# A minibinder against Ribonuclease Y

The starting design is a helical minibinder of 67 residues that rests its first two helices against Ribonuclease Y from Methanobacteriaceae. The target sequence shown may be just one domain of the protein. All structures and binding outcomes here are computed predictions, and none has been measured.

Target: MIIELLKEEGCPPWVIEHSIVVCKKAKEISKHFDVDQDLIEKAALLHDIGRSKTNNIKHAIIGADIVVEHGFSEKVATIIEKHVGSGISEKEAIELGLPKKNYIPNTIEEKIISHADNLINRSNEVNIEFVAEKWKKYNVKNLEESIYRLKKVHEELVGNFEK

Starting design: MTVLEKAFEIYHRIQNLPTDEADEIDDILYFAVLRGEFTEEEANKVLSLLKEIAPDLYEELYNFYNQ

Predicted complex (target, then binder):
């Protein structure tokens, strides 16, 4: 059902494959927490639906609008709009031409989806060292803060349960 | 329309090509937005990658960039 929606919206095949792999990773992480599993699955599969319209960071905002239009919950929409990188502060949002809002993941479900997405490069799982090196390579704004948030969320979600 | 916006429009047309060049173009453009800056060096890199996988789109971006 959700996969058919992604196709009908015009999501590229690579986006659909990526979303399925992110969903598997998010479910893996979520097993260690008392979370809404249906919410995790829906948000993971839908998180990149906005790539049917654009490939820039606005895909998160557009994707949130698309899922509301299809009758998904505001919780799903909020997870989607907050999934980029390790979050976008209100100040950064203004600078990027996004609505004036704080897009830093706050709830455990929001963190799980955002982080699972970071750990999947296209359709392949990567470690946080790969992610940090990529952000360094492209000189992400507020690099040190962004990496700090990434590592903090990783320790919270994965560090206590694998190594 | 900025050069960055034009480059995104062009990338959208090639995004399904299963090449490392297409993936690198996506990364360059995506992080340019996130960083808030699209440098001449990055634009030239996008052009060189496009030339390898889509010469007609390379010409389109090159002409736009130099008008």
């Amino acid at each position: 059902m959700i996969i058919e929606l992604l196709k009908e919206e015009g999501c590229p095949p690579w986006v659909i494959e990526h979303s399925i792999v992110v969903c598997k990773k998010a479910k893996e992480i979520s097993k260690h927490f008392d979370v809404d599993q249906d919410l995790i699955e829906k948000a993971a599969l839908l998180h990149d639906i906005g790539r049917s319209k654009t490939n820039n960071i606005k895909h998160a905002i557009i994707g949130a609008d698309i899922v509301v239009e299809h009758g998904f919950s505001e919780k799903v929409a909020t997870i989607i709009e907050k999934h980029v990188g390790s979050g976008i502060s209100e100040k950064e949002a203004i600078e990027l031409g996004l609505p004036k809002k704080n897009y830093i993941p706050n709830t455990i479900e929001e963190k799980i989806i955002s982080h699972a997405d970071n750990l999947i490069n296209r359709s392949n799982e990567v470690n946080i060292e790969f992610v940090a090196e990529k952000w360094k390579k492209y000189n992400v704004k507020n690099l040190e803060e962004s990496i700090y948030r990434l590592k903090k969320v990783h320790e919270e979600l994965v560090g206590n349960f694998e190594k | 329309m900025t050069v960055l916006e034009k480059a995104f429009e062009i990338y959208h047309r090639i995004q399904n090509l299963p090449t490392d060049e297409a993936d690198e173009i996506d990364d360059i453009l995506y992080f340019a937005v996130l960083r808030g800056e699209f440098t001449e060096e990055e634009a030239n890199k996008v052009l060189s990658l496009l030339k390898e996988i889509a010469p007609d789109l390379y010409e389109e971006l090159y002409n736009f960039y130099n008008q």

On binder helix 1, F8, Y11, H12 and Q15 gather around target N55. On helix 2, D23 and D26 form salt bridges with target R122, and D27 pairs with target K134. Binder Y30 and V33 lie against target I57, while binder F31 sits among target K134, W135, Y138 and V140. Further along, binder L34 touches target V140, and binder R35 hydrogen-bonds to the backbone of target Y138.

Every edit is to the binder. Each variant is built on and compared with the current lead, the best design so far, which at first is the starting design.

## Helix 1 and the middle of helix 2

With Q15K and D26Y, the binder is predicted to bind the target less readily. Binder Q15 touches target P12 and hydrogen-bonds to N55, whereas lysine finds no lasting partner. Tyrosine at 26 trades the salt bridge to target R122 for packing and a hydrogen bond with target R51. Elsewhere, binder Y11 gains target W14, but binder Y30 loses target N56 and H59. The losses seem to outweigh the gains, though neither edit is isolated. Both are dropped.

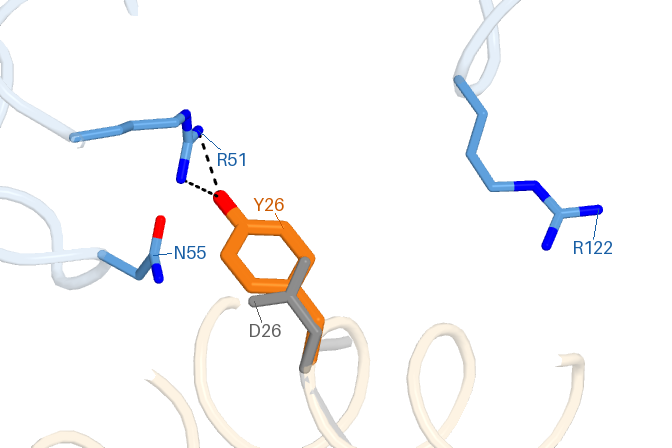
D26Y beside target R51, N55 and R122, with the old side chain in gray, the new one in orange and target residues in blue. Each close-up shows one of several predicted models, with close polar atoms joined by dashes; some don't hold up in repeat predictions, and the text doesn't count them.

Carrying Q15H, the modelled complex appears about as stable as the current lead. Histidine still rests on target P12, and a backbone hydrogen bond with target W14 replaces the bond to N55. This looks like an even exchange, and Q15 stays.

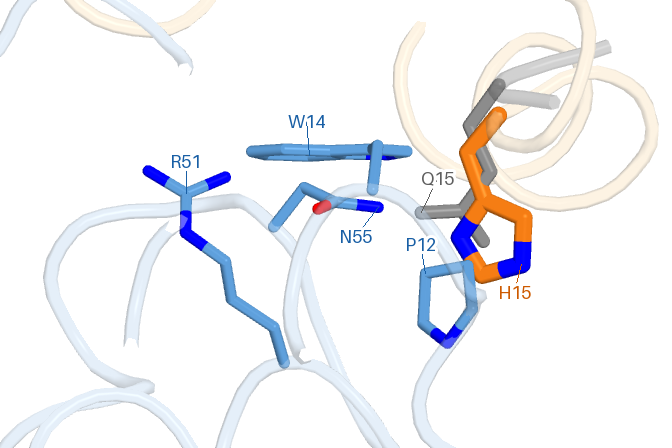
Q15H with target P12, W14, R51 and N55.

In the Q15Y and F31I variant, the binder's predicted hold on the target is weaker. The edits remove the amide that bonds to target N55 and the ring that lies against target W135 and Y138. The variant cannot be placed reliably on the target, so its contacts offer no explanation. The current lead is unchanged.

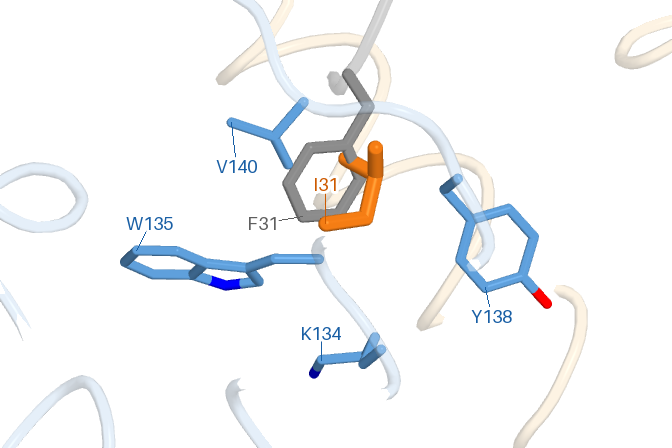
F31I among target K134, W135, Y138 and V140.

The Y11H and D27F variant is expected to lose a great deal of affinity. In the current lead, Y11 leans on target N55, and D27 pairs with target K134 beside Y138. Phenylalanine cannot form that salt bridge, which is a plausible cost, but the new pose is uncertain and Y11H may contribute. Neither edit is kept.

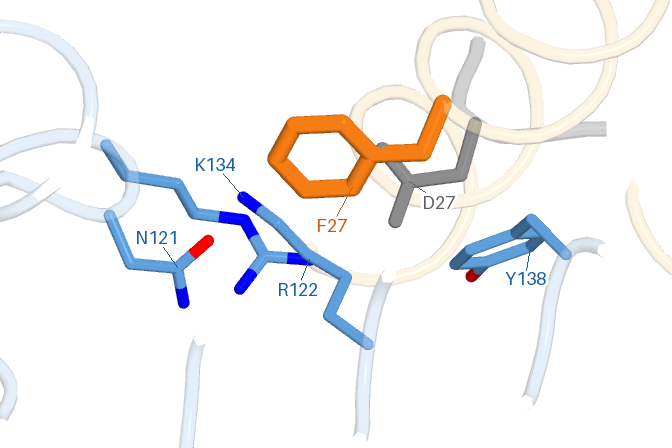
D27F near target N121, R122, K134 and Y138.

For D27E with I28A, the prediction is much worse binding. Glutamate keeps the charge that pairs with target K134 but adds length, and alanine trims a side chain that only grazes target Y138. The reach of the acid or the support that I28 gives the binder could matter, but without a dependable pose these are guesses. The starting design remains the current lead.

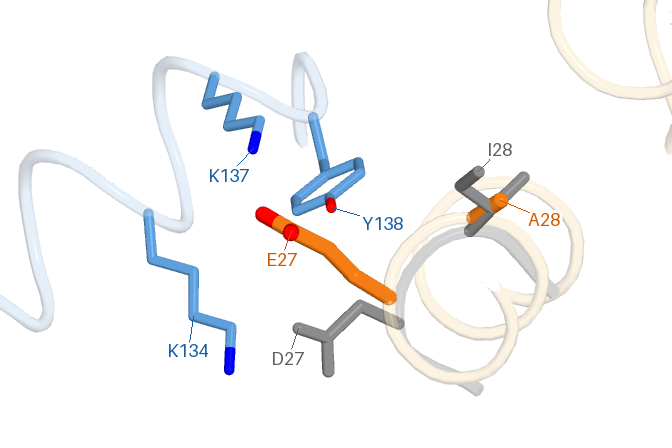
D27E and I28A laid onto the earlier design's pose, with target K134, K137 and Y138.

## The patch around target I57

With Y30W and V33Q, the binder is predicted to bind far more readily. Tryptophan keeps the tyrosine's contacts with target N56, I57 and H59 and extends to V84. Glutamine stays against target I57 as valine does, adds N56, and hydrogen-bonds to the I57 backbone. Binder L34 also reaches target L96. The larger ring probably buries more nonpolar surface, while the amide offers a bond that valine's side chain cannot make. Their shares cannot be separated, and both edits enter the current lead.

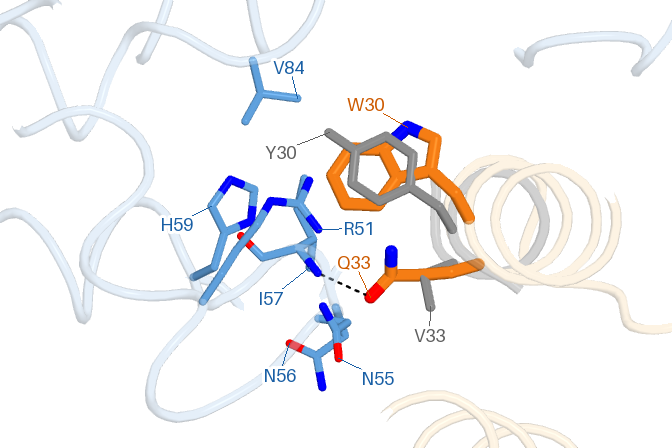
Y30W and V33Q with target R51, N55, N56, I57, H59 and V84.

Carrying I28V and L34F, the modelled complex appears less stable than the current lead. Valine, like isoleucine, only brushes target Y138. Phenylalanine at 34 leaves target L96 and lies against I57, V84 and V140. That broader contact brings no net benefit, and the contacts do not show which edit is responsible. Both are set aside.

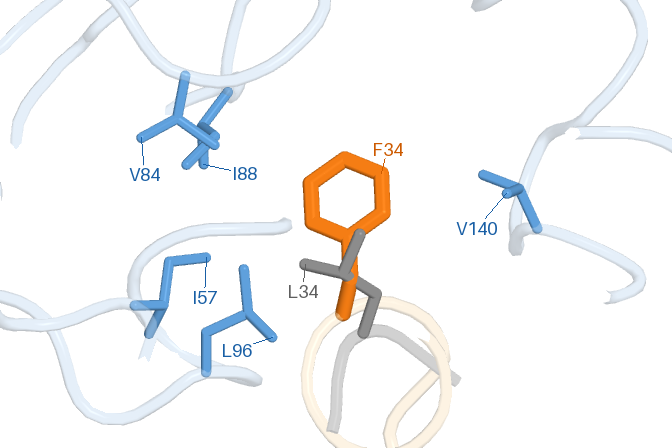
L34F among target I57, V84, I88, L96 and V140.

## The loop after helix 1

In the N16A variant, the binder's predicted hold is essentially unchanged. Binder N16 touches target P12 and P13 and hydrogen-bonds to the W14 backbone. Alanine keeps none of this, and binder L34 also slips off target L96, so these contacts appear dispensable. The current lead retains N16.

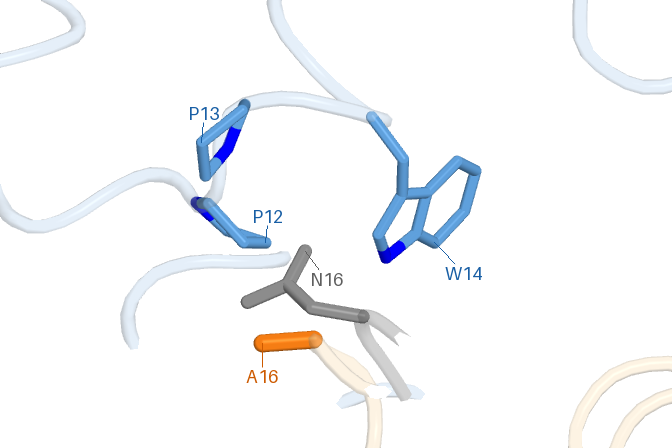
N16A beside target P12, P13 and W14.

## The binding face of helix 2

The D27S and Q33H variant is expected to lose much of its affinity. Histidine reproduces the glutamine's packing and its bond to the target I57 backbone. Serine still touches target Y138 but has no charge to pair with K134. Binder D23 also loses its packing against target R122, and binder L34 shifts from target L96 to I57. The missing salt bridge is the likeliest cause, although Q33H is not ruled out. Neither edit is adopted.

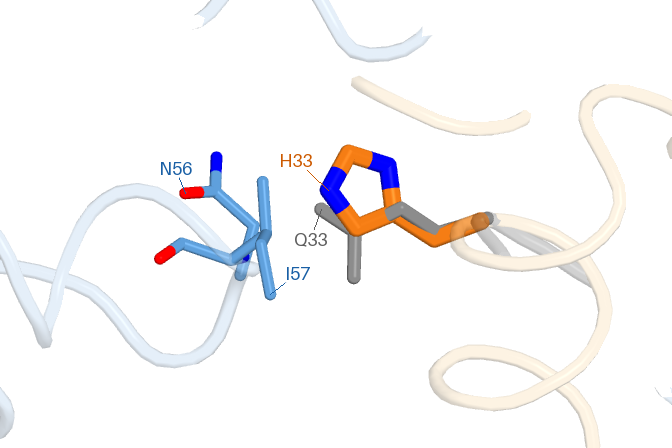
Q33H next to target N56 and I57.

For W30R with Q33T, the computed result is far worse binding. Arginine gives up the ring's packing on target N56, I57, H59 and V84, and brings a positive charge close to target R51 and K134. Threonine touches target I57 without bonding to its backbone, and binder L34 again moves from target L96 to I57. Charge repulsion probably compounds the lost packing and hydrogen bond. W30 and Q33 stay.

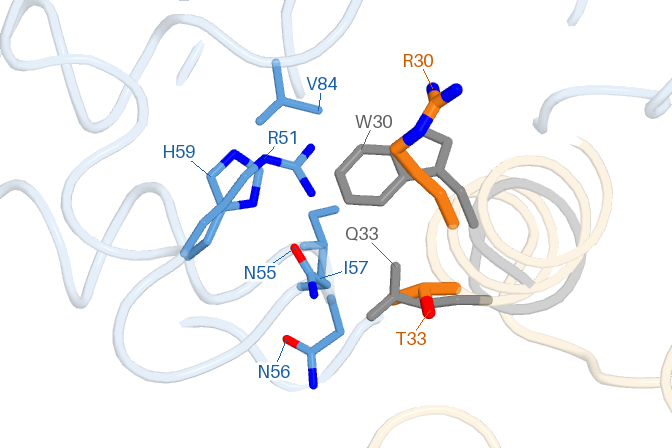
W30R and Q33T with target R51, N55, N56, I57, H59 and V84.

With R35K, the binder is predicted to bind about as before. Arginine bonds to the backbone of target Y138 and rests on N139, while lysine only skims these residues and target K141. Binder D26 gains packing on target R122, and binder L34 loses target L96. The arginine's hydrogen bond seems inessential, but the edit brings no gain and is not kept.

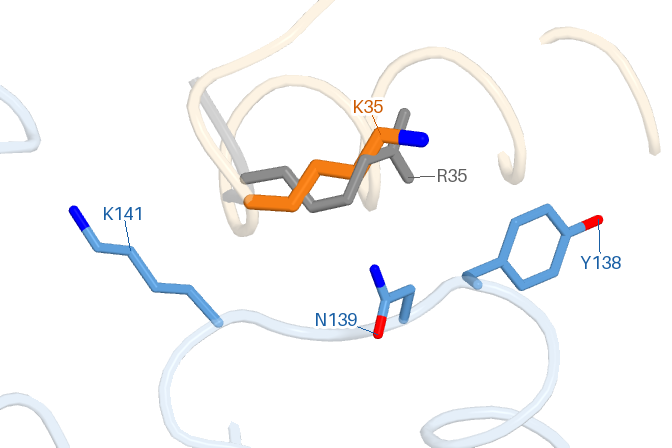
R35K near target Y138, N139 and K141.

Carrying F31I alone, the modelled complex appears far less stable than the current lead. Phenylalanine spans target K134, W135, Y138 and V140, whereas isoleucine reaches only Y138. The effect spreads along the helix: D23 loses its packing on target R122, L34 leaves target L96, and R35 loses its bond to target Y138. Isoleucine is also hydrophobic, so this site probably depends on the size and flat shape of the ring. F31 is retained.

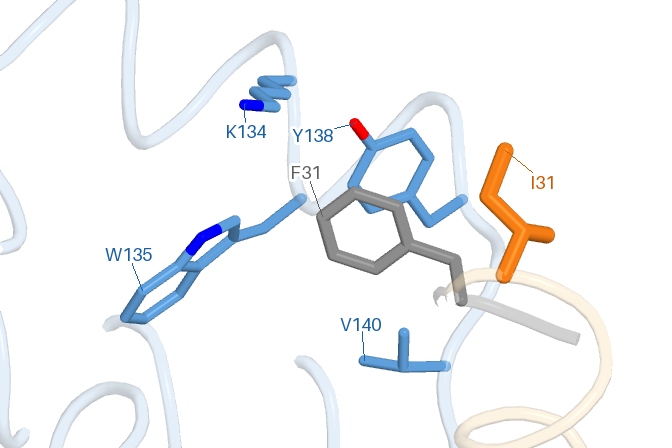
F31I with target K134, W135, Y138 and V140.

## The surfaces around target N55 and Y138

In the H12F variant, the binder's predicted hold is stronger. Histidine hydrogen-bonds to target N55, while phenylalanine lies along target S52, K53 and T54. Even polar residues offer backbone and side-chain carbons for a ring to cover, and that packing seems worth more here than a hydrogen bond for which water can compete. H12F joins the current lead.

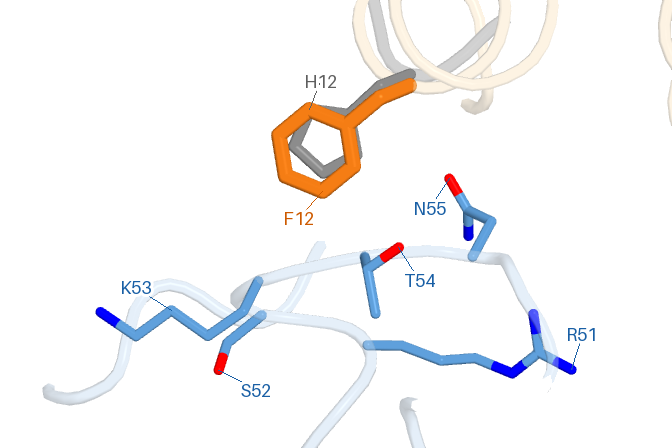
H12F along target R51, S52, K53, T54 and N55.

The F31V and R35L variant is expected to suffer a large loss of affinity. It removes both the ring beside target W135 and the side chain that bonds to the target Y138 backbone. No trustworthy pose emerges. The earlier single edits point toward F31V as the main cost, although leucine at 35 is untested alone. Both edits are discarded.

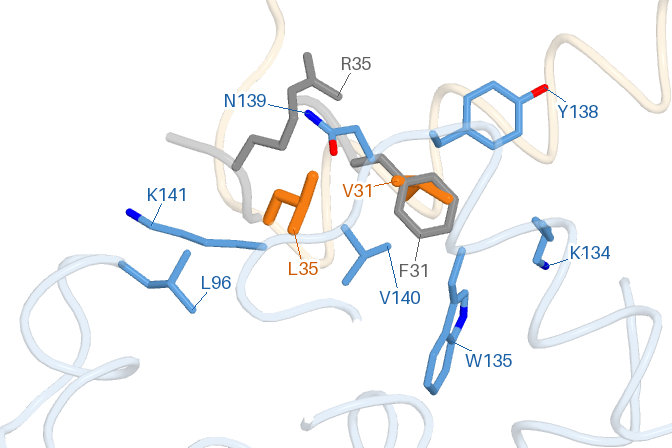
F31V and R35L with target L96, K134, W135, Y138, N139, V140 and K141.

For Q15I with I28F, predicted binding is much worse. In the current lead, Q15 packs against target P12 and W14 and hydrogen-bonds to W14 and N55. Isoleucine keeps these neighbours and has a backbone bond with W14, but loses the bond to N55. Phenylalanine at 28 makes fuller contact with target Y138. The lost amide or the added bulk could be responsible, though the contacts hardly explain so large a drop. The current lead stands.

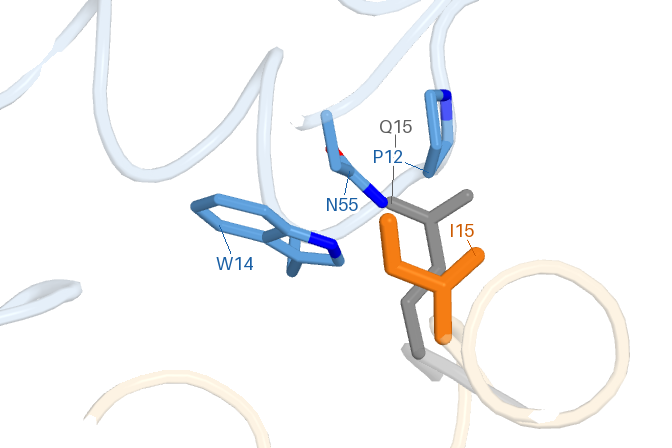
Q15I beside target P12, W14 and N55.

## Around target W14 and away from the interface

With D26L and L57G, the binder is predicted to bind more readily. Position 26 gives up its salt bridge to target R122, and the leucine settles against target W14. Binder D23 still pairs with R122, which may make the second acid expendable. Binder position 57, in helix 4, has no lasting target contact as leucine or as glycine. Nonpolar packing on the tryptophan is the more obvious explanation, but an indirect effect of L57G cannot be excluded. Both edits pass into the current lead.

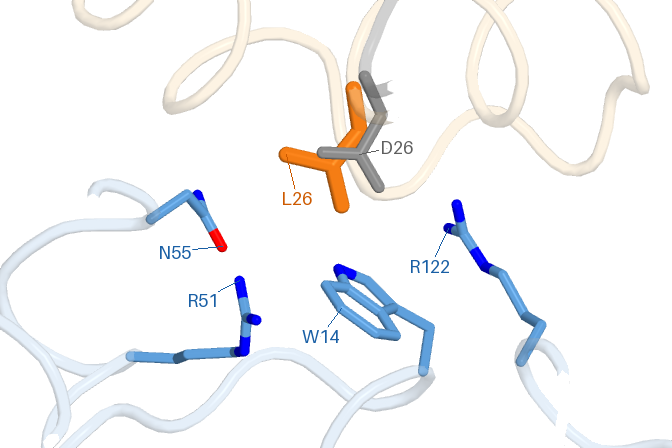
D26L with target W14, R51, N55 and R122.

Carrying E5D, the modelled complex appears about as stable as the current lead. Neither acid engages the target steadily from this spot on helix 1, which fits the lack of effect. E5 stays.

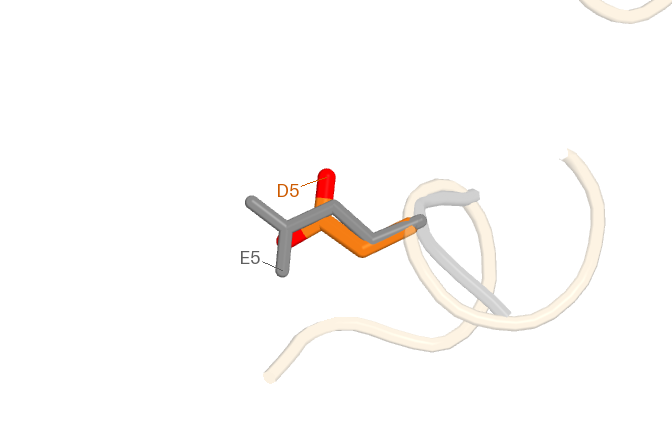
E5D on the binder, with no target residue close enough to be drawn.

In the Q15M and L26M variant, the binder's predicted hold is weaker. Methionine at 15 has only a backbone hydrogen bond with target W14, losing the glutamine's packing and its bond to target N55. Methionine at 26 lies against target N55 instead of W14. Both edits remove packing from the target's tryptophan, which may explain the result, and neither is carried forward.

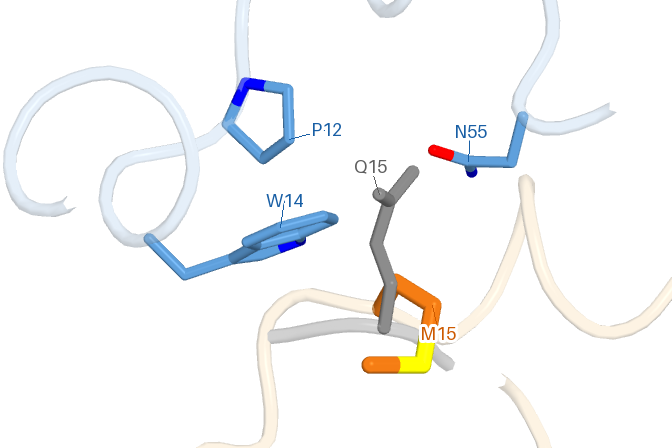
Q15M beside target P12, W14 and N55.

## The resulting design

The best design overall carries H12F, D26L, Y30W, V33Q and L57G. It is predicted to bind far better than the starting design, and its interface is modelled with confidence.

Final design: MTVLEKAFEIYFRIQNLPTDEADEILDILWFAQLRGEFTEEEANKVLSLLKEIAPDGYEELYNFYNQ

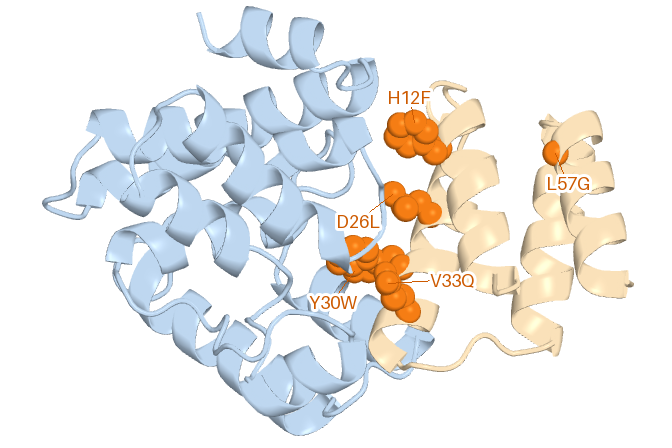
The whole final complex, with the target in pale blue, the binder in pale orange and the side chains that differ from the start as orange spheres.

## What the target wants from a binder

The predictions favor aromatic side chains at binder positions 12, 30 and 31. Single edits support phenylalanine at 31, against target W135 and Y138, and at 12, along target S52 to T54. Tryptophan at 30 and glutamine at 33 are favored as a pair, covering the target I57 patch and bonding to its backbone.

With less certainty, because the evidence comes mostly from paired edits, the predictions favor aspartate at 27 opposite target K134 and leucine at 26 against target W14. Position 15 does best with glutamine or histidine, polar side chains that also rest on target P12. Binder positions 5, 16 and 35 tolerate the single edits tried there.

The predictions argue against a smaller aliphatic residue at 31 and, more tentatively, against a positive charge at 30 near target R51 and K134. Replacing binder D27 or I28 is also best avoided: every variant that changes either is predicted to bind worse, though neither is changed alone.